Fitting a helical minibinder to the loops of a heme-binding protein

A protein surface made largely of loops poses an awkward chemical problem. Its nonpolar side chains can be covered, but they lie among backbone groups that give up hydrogen bonds to water when a partner arrives. The site considered here, on a heme-binding protein from Actinomycetes, was of this kind, with prolines, glycines and hydrophobic residues spread over several loops and short helical stretches. All structures and binding effects described below were predicted by computation, and none is an experimental finding.

The target sequence was: MSTLNLETTARIVAAGREAATGIGVAMSIAIVDPAGNLVEFQRMDGAWLGSVDIAQRKARTSALFPMPSSVLGEMSQPGGPIYGIETSNGGLVSFGGGFPLAAADGTVIGAVGVSGGLVEQDVAVAEAVVKAV

The starting binder, 94 residues long, was: SARRELYENFQKLPEAYAKDAEGAIKYLEKILEVLEKMARDESEAGVSIAQLEFLIQFAESLYEKTNDPEQKRRLSEIIARSAELIAEIRRASQ

A model of the two together, with the target as the first chain:
């Protein structure tokens, strides 16, 4: 699996929904390409309104700086080397729930962002999406 | 691929930074080399200005903190090369 296509994105988002259902939390799940363009978005019934934008911004963070969104956040703390980077690129979200998506050969093919629960819950759901790739 | 190499180096940078400045500088240099290679390769669209601005900001932060003249020189070079590549990208995208 070397690129994101509709069938792949539908399958990996479904894995995220299954994980979210398993923990009892409604999520917004976004998939972007390596440039940060939206490829797929799903809002589970009951996911709170703010999660829609946050999921998309987490995905963009992890596509642009191909690292988990929480890792960027660690470096953007006061005194950190990229403090304040969140105000760039139209606004970034740098807490947990965003991850790069990589093909079997390690090539980044996009990123996922998940929001709707506690940060740890968002991370668990996003990890399920990553595993399904 | 260049995107795989970029991903690998971005992933290692936070861990290297946590250990010491030398490790961080090493991975900033590697990331910049990959971005410069991608910019020259017609098959690899879209070196991101955002990634180069990340390098500049990171390198500026380390520059202010280190007293090692060689590290300052390497950081200055990262900043200058990143800025030049941004200028090239802006000219090419008009």
């Amino acid at each position: 699996m070397s690129t994101l296509n509709l069938e792949t994105t539908a399958r990996i988002v479904a894995a995220g929904r299954e994980a979210a259902t398993g923990i009892g939390v409604a999520m917004s799940i976004a998939i972007v390409d390596p440039a940060g363009n939206l490829v797929e978005f799903q809002r589970m019934d009951g996911a709170w309104l703010g999660s829609v934008d946050i999921a998309q911004r987490k995905a963009r963070t992890s596509a642009l700086f191909p690292m988990p969104s929480s890792v960027l956040g660690e470096m953007s703390q006061p005194g950190g080397p990229i403090y304040g980077i969140e105000t760039s690129n139209g606004g970034l979200v740098s807490f947990g729930g965003g991850f790069p998506l990589a093909a079997a050969d390690g090539t980044v093919i996009g990123a996922v962002g998940v929001s709707g629960g506690l940060v740890e819950q968002d991370v668990a759901v996003a990890e399920a999406v990553v595993k399904a790739v | 691929s260049a995107r795989r190499e970029l991903y690998e180096n971005f992933q290692k940078l936070p861990e290297a930074y946590a250990k010491d400045a030398e490790g961080a500088i090493k991975y900033l240099e590697k990331i910049l080399e990959v971005l410069e290679k991608m910019a020259r390769d017609e098959s690899e669209a879209g070196v991101s200005i955002a990634q180069l601005e990340f390098l500049i900001q990171f390198a500026e932060s380390l520059y202010e903190k280190t007293n090692d003249p060689e590290q300052k020189r390497r950081l200055s070079e990262i900043i200058a090369r990143s800025a030049e590549l941004i200028a090239e990208i802006r000219r090419a995208s008009q």

The binder presented its first and third helices. Along helix 1, R3 and R4 met the target near V108, Y7 and F10 covered target P66 and nearby residues, P14 lay on target V71 and M75, and Y17 touched target P81. Along helix 3, A50 and F54 met target F65, while F54, F58 and S61 lay across a patch formed by target M75, P81, I82 and I85. Binder R3, Q51, Q57 and K65 made hydrogen bonds to the target backbone. Each round altered the best design so far, called the parent, and was judged against it.

The first round made the change E15D, and the predicted strength of binding shrank. Neither glutamate nor aspartate at this helix 1 position kept steady contact with the target, so the contacts did not explain the loss. Aspartate is generally less comfortable in a helix, which may have mattered beside the contacting residue P14. The starting design remained the parent.

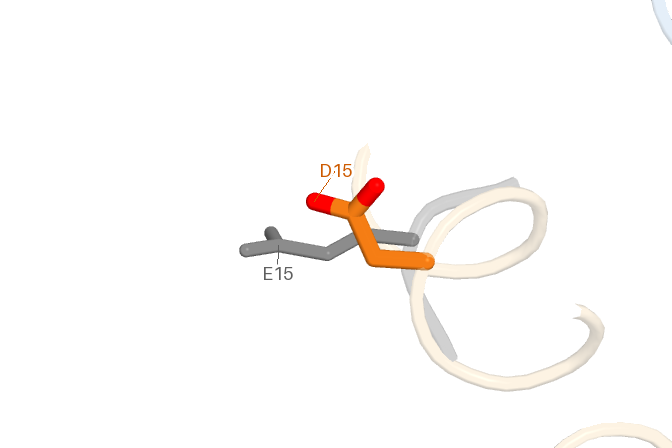
The E15D change, with the old side chain in gray and the new one in orange; target residues, blue in these close-ups, are too distant to appear here. Each close-up shows one of several predicted models, with close polar atoms joined by dashes; the text counts only contacts that most of the models share.

Round 2 tried S61Y in helix 3, a variant expected to bind on par with the parent. Serine had touched only target P81, whereas tyrosine covered G80 as well and formed a hydrogen bond to the backbone of G79. Meanwhile binder K65 lost its own bond to that backbone, and binder F54 lost contact with target I85. The gains and losses may have cancelled, and the change was not kept.

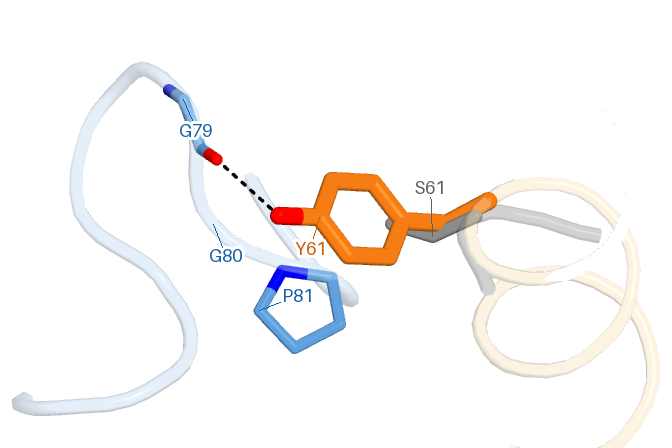
S61Y beside target G79, G80 and P81.

Round 3 combined V47A and S61H, and the predicted outcome relative to the parent was a gain. V47, in helix 3, had made no steady contact, and alanine there only grazed target P34 and A35. Histidine lay against target G80 and P81, a plausible fit because glycine and proline offer a shallow surface for a flat ring. Tyrosine had covered the same residues without benefit, however, and the same F54 and K65 contacts were lost again. Neither change could be credited alone, and both passed into the new parent.

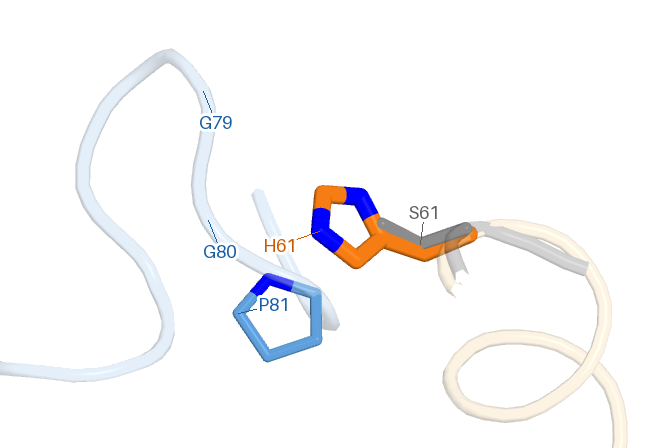
S61H beside target G79, G80 and P81.

Carrying F54W in round 4, the binder was predicted to bind far worse than the parent. The phenylalanine had sat in the middle of helix 3, between target F65 and I82. With tryptophan, the complex could not be placed with confidence, so no new contacts could be described. The larger ring system probably did not fit this space, and F54 stayed.

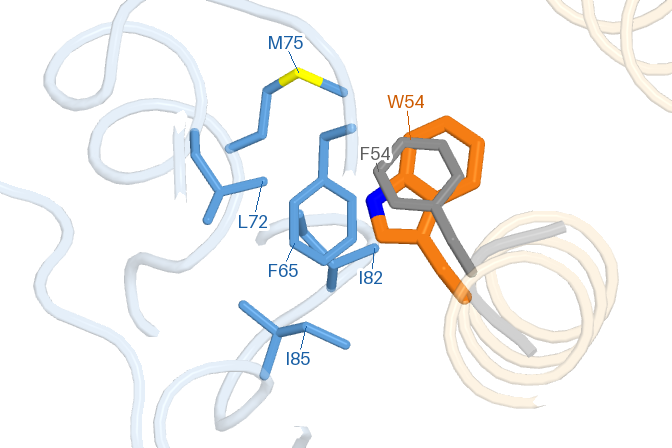
F54W among target F65, L72, M75, I82 and I85.

When round 5 paired S1A with Q57H, the computed strength of binding fell. The binder's terminal serine had brushed target T107, and alanine made no steady contact. Q57 had rested against target I82 and formed a hydrogen bond to the backbone of Y83, while histidine merely grazed P81. Losing a well-placed backbone bond was a plausible cause, although the two changes were not separated. Both were discarded.

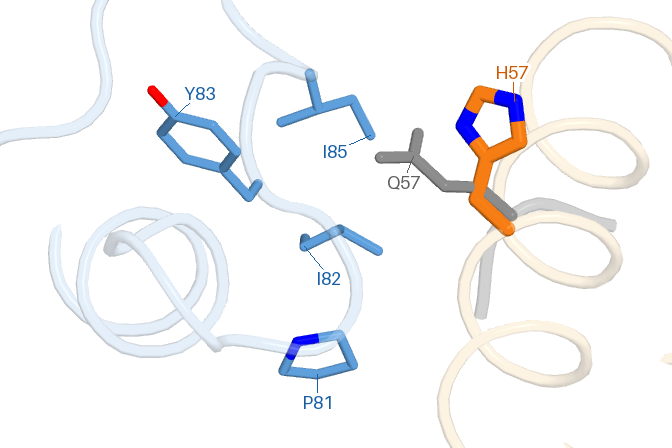
Q57H near target P81, I82, Y83 and I85.

The A50I variant of round 6 was expected to bind much more weakly than the parent. Alanine at this helix 3 position had lightly touched target F65 and N89. Isoleucine pressed against both and against L64, while binder P14 lost contact with target M67. More contact at one position thus did not make a better complex. The branched side chain may have acted as a wedge, disturbing the way both helices settled, and alanine was retained.

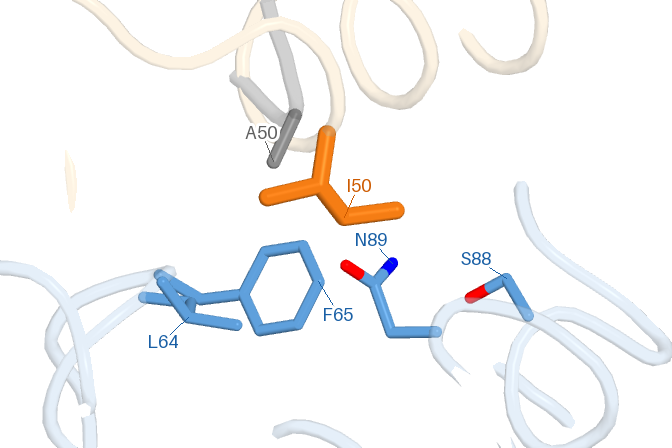
A50I near target L64, F65, S88 and N89.

For F58I, in round 7, the modelled result against the parent was a large loss. Isoleucine reached the same target residues as phenylalanine, namely M75, P81 and I82. Elsewhere, binder A50 gained contact with target L64, and binder Q57 lost its bond to the backbone of target Y83. A broad aromatic face presumably filled this patch better than a shorter, branched chain, and may have helped hold helix 3 in position. F58 stayed.

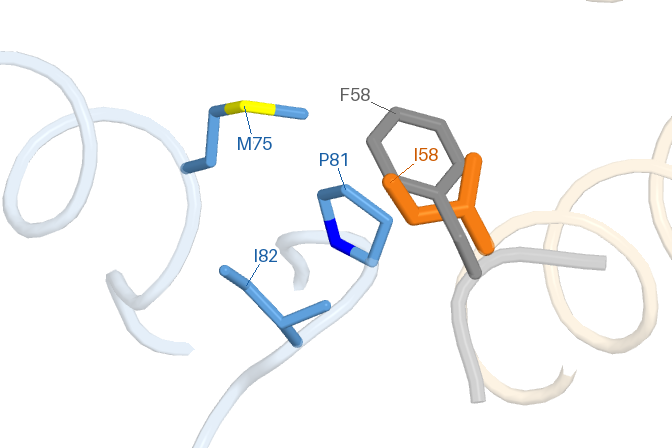
F58I against target M75, P81 and I82.

With R4A, tried in round 8, the binder was predicted to bind better than the parent. Arginine, near the start of helix 1, had lain against target G106 and T107, and alanine kept only the contact with G106. No new interaction accounted for the gain. One interpretation was that a long, charged side chain cost more to immobilize and strip of water than it recovered against this loop. The variant became the parent.

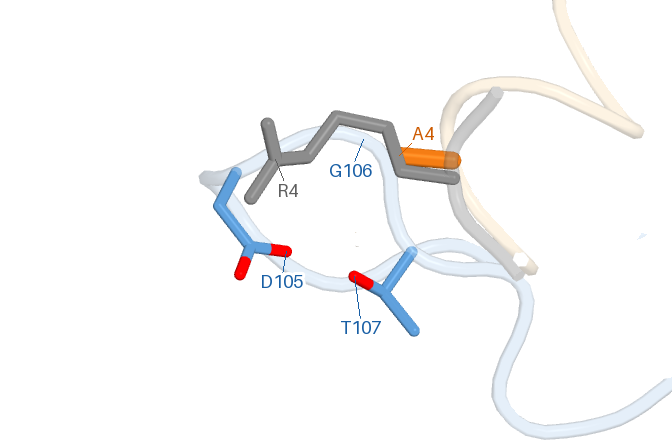
R4A beside target D105, G106 and T107.

Round 9 introduced A21P in helix 2, and the predicted strength of binding persisted. Neither residue had steady contact with the target. Proline often disrupts a helix but is tolerated near its beginning, which may have been the case here. The parent was unchanged.

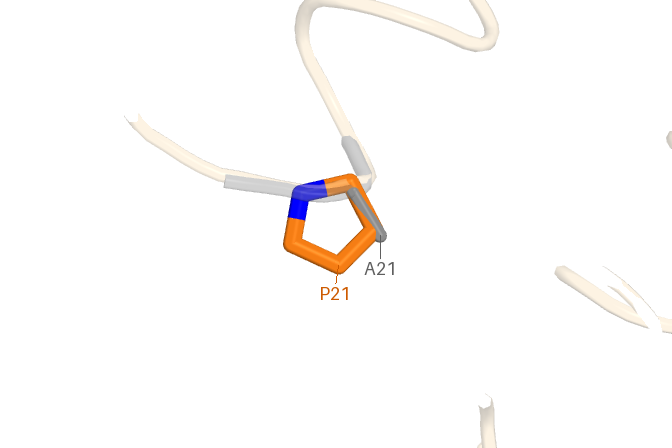
A21P, with no target residue near enough to be drawn.

Round 10 tested Y7L in helix 1, and this variant was expected to match the parent in binding. Tyrosine had touched target P66, P100, A102 and V108, and leucine kept all of these except A102. Nonpolar coverage therefore seemed to matter more here than the ring or its hydroxyl group. With no advantage to leucine, Y7 stayed.

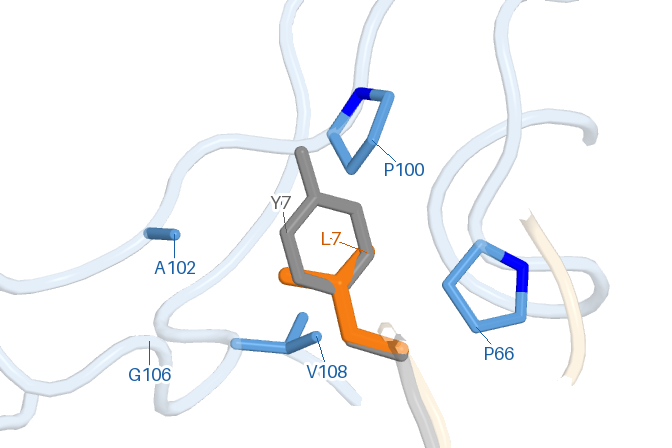
Y7L among target P66, P100, A102, G106 and V108.

Round 11 made the change F10L, and the computed outcome relative to the parent was a heavy loss. The phenylalanine, in helix 1, had covered target P66 and M67, and the leucine variant gave no reliable binding arrangement. Aromatic rings pair well with both proline and methionine, so the smaller side chain may have removed an anchor. Leucine had been tolerated just one helical turn away, but here it was rejected.

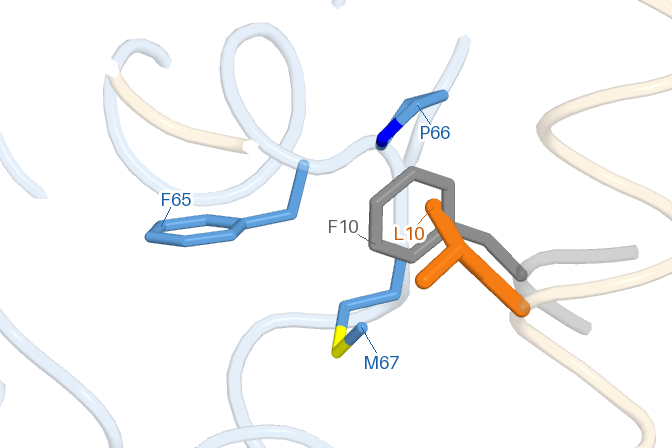
F10L near target F65, P66 and M67.

Bearing P14Y in round 12, the binder was predicted to bind worse than the parent. Proline had fitted against target M67, V71 and M75. Tyrosine kept V71 and reached target E74, forming a hydrogen bond to it, but left both methionines, although binder Y17 picked up M75. An exposed bond to glutamate competes with water and probably did not repay the loss of compact nonpolar packing. P14 was retained.

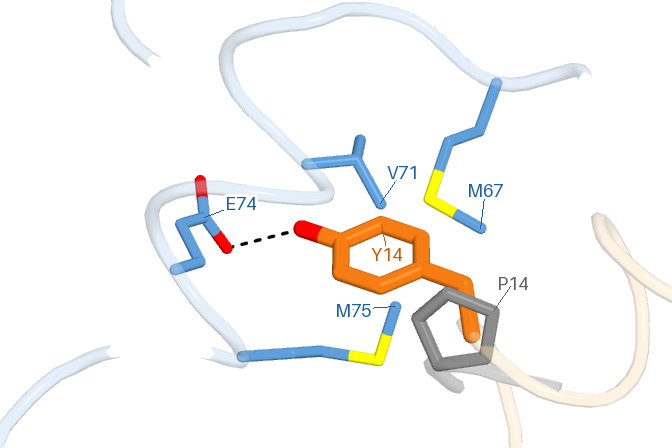
P14Y near target M67, V71, E74 and M75.

With E44L in round 13, the modelled strength of binding grew. Glutamate, in the loop before helix 3, had made no steady contact, whereas leucine settled onto target P34 and A35. Binder R3 also regained its hydrogen bond to the backbone of target V108. Proline and alanine offer little to a carboxylate, and covering them with leucine plausibly extended the hydrophobic interface. The change was carried into the new parent.

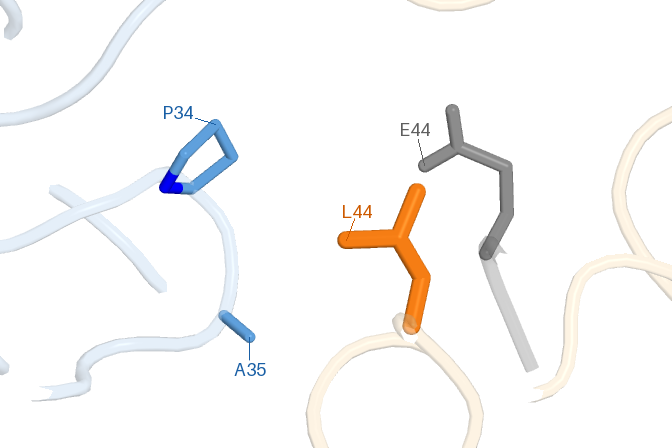
E44L beside target P34 and A35.

The S76E variant of round 14 was expected to bind about as well as the parent. Position 76 lay in helix 4, and neither residue there had steady contact with the target. The added charge presumably stayed in water, and the change was not adopted.

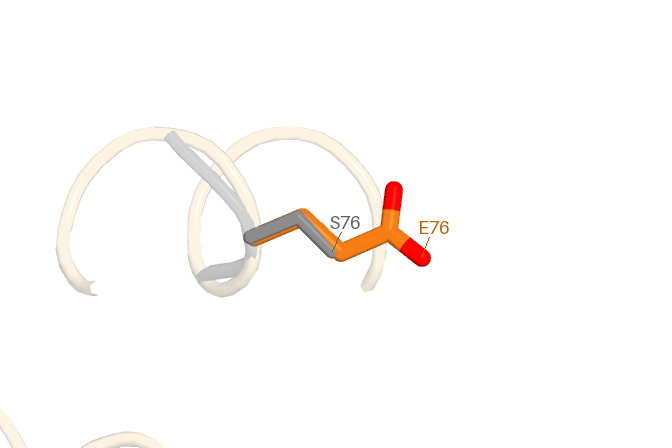
S76E, with no target residue close enough to be drawn.

For E42A, in round 15, the predicted comparison with the parent was a wash. This position shared a loop with L44, but neither glutamate nor alanine engaged the target. Removing a charge from that loop was apparently not useful in itself, and E42 stayed.

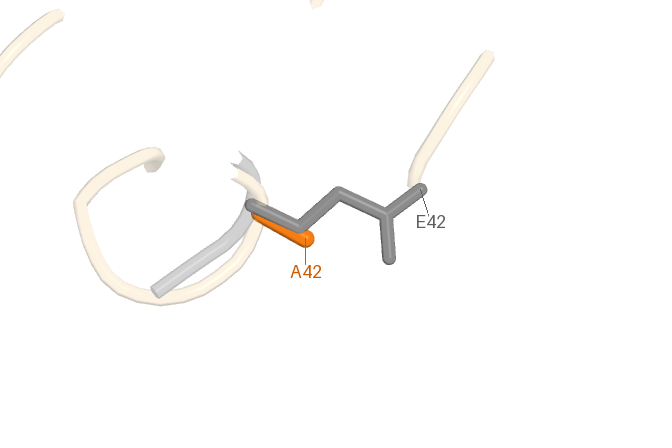
E42A, with no target residue within drawing distance.

Carrying S43A and H61S in round 16, the binder was computed to bind worse than the parent. S43 had brushed target A35, but alanine made no steady contact, and the neighboring L44 came away from target P34 and A35. Serine at 61 kept target P81 and gave up G80, while binder K65 recovered its bond to the backbone of target G79. Packing was thus lost in two places, and the blame could not be assigned to either change. Both were dropped.

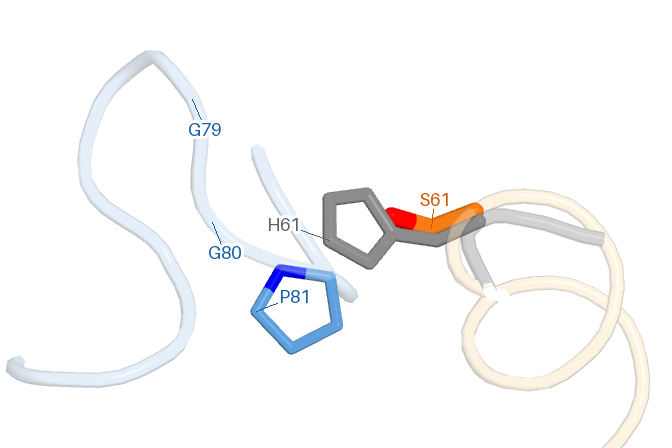
H61S beside target G79, G80 and P81.

Round 17 tried A59S, and the predicted strength of binding held steady. Although it followed F58 in helix 3, position 59 had no steady target contact with either side chain. Adjacent residues in a helix point in different directions, which probably explained the tolerance. The parent was kept.

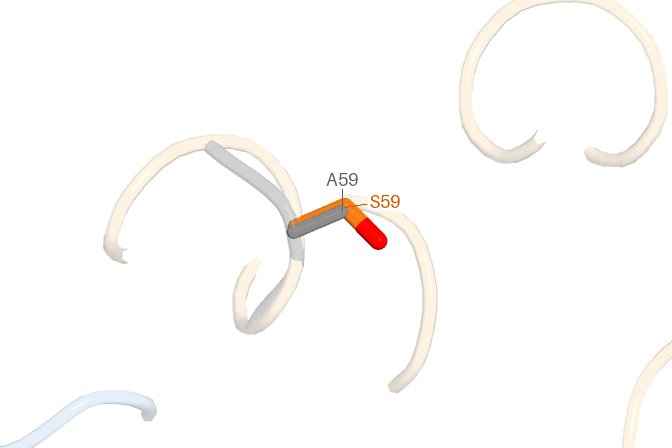
A59S, with no target residue near enough to appear.

The H61I variant of round 18 was expected to bind far more weakly than the parent. Histidine had covered target G80 and P81, whereas isoleucine left the position of the binder on the target uncertain. Serine, tyrosine and histidine had all been accommodated here, and each has a polar group and no branch at the beta carbon. A branched, wholly nonpolar side chain may have suited this stretch of exposed backbone poorly, and H61 stayed.

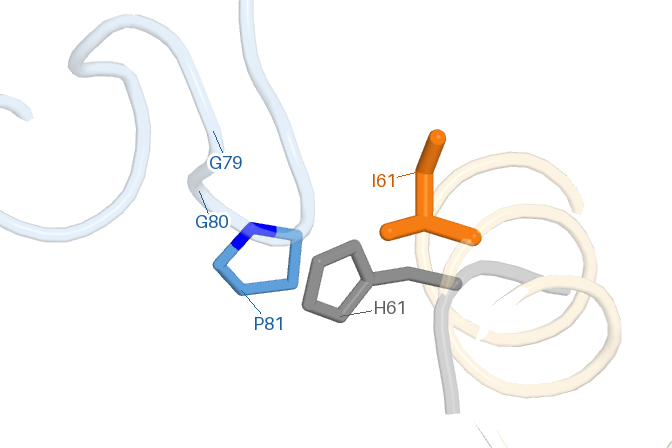
H61I beside target G79, G80 and P81.

The best design overall was the one from round 13, carrying R4A, E44L, V47A and S61H. It had a confidently modelled interface and was predicted to bind far better than the starting design.

Its sequence was: SARAELYENFQKLPEAYAKDAEGAIKYLEKILEVLEKMARDESLAGASIAQLEFLIQFAEHLYEKTNDPEQKRRLSEIIARSAELIAEIRRASQ

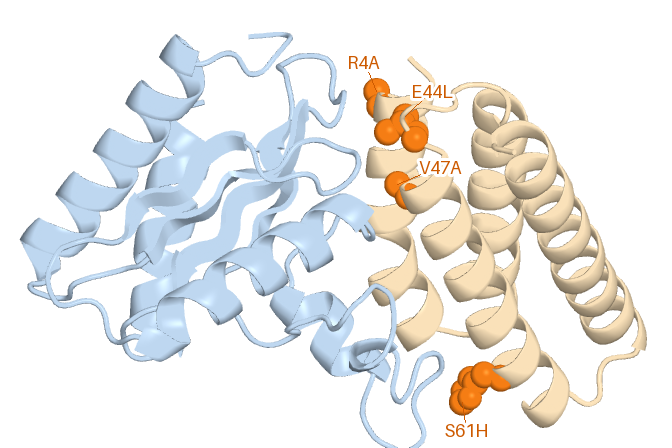
The whole final complex, with the target in pale blue, the binder in pale orange and the side chains that differ from the start as orange spheres.

The predictions favored a binder built around three phenylalanines: F10 on target F65, P66 and M67, F54 on target F65, I82 and I85, and F58 on target M75, P81 and I82. They favored compact residues beside these anchors, with P14 against the target's methionines, A50 against target L64 and F65, and A4 against target G106 and T107. Position 7 accepted either tyrosine or leucine, and leucine at 44 usefully covered target P34 and A35. The best design also kept hydrogen bonds from R3, Q51 and Q57 to the backbone of target V108, L64 and Y83, respectively. It placed histidine at 61 over target G80 and P81, with alanine at 47, although the benefit of that pair was never divided between them.

The predictions argued against shrinking F10 or F58, enlarging F54, adding bulk at 14 or 50, and placing isoleucine at 61. Changes away from the interface brought no predicted gain, and aspartate at 15 brought a loss. On this target they favored nonpolar side chains matched closely in size and shape to each patch, with polar groups positioned to meet the loop backbone.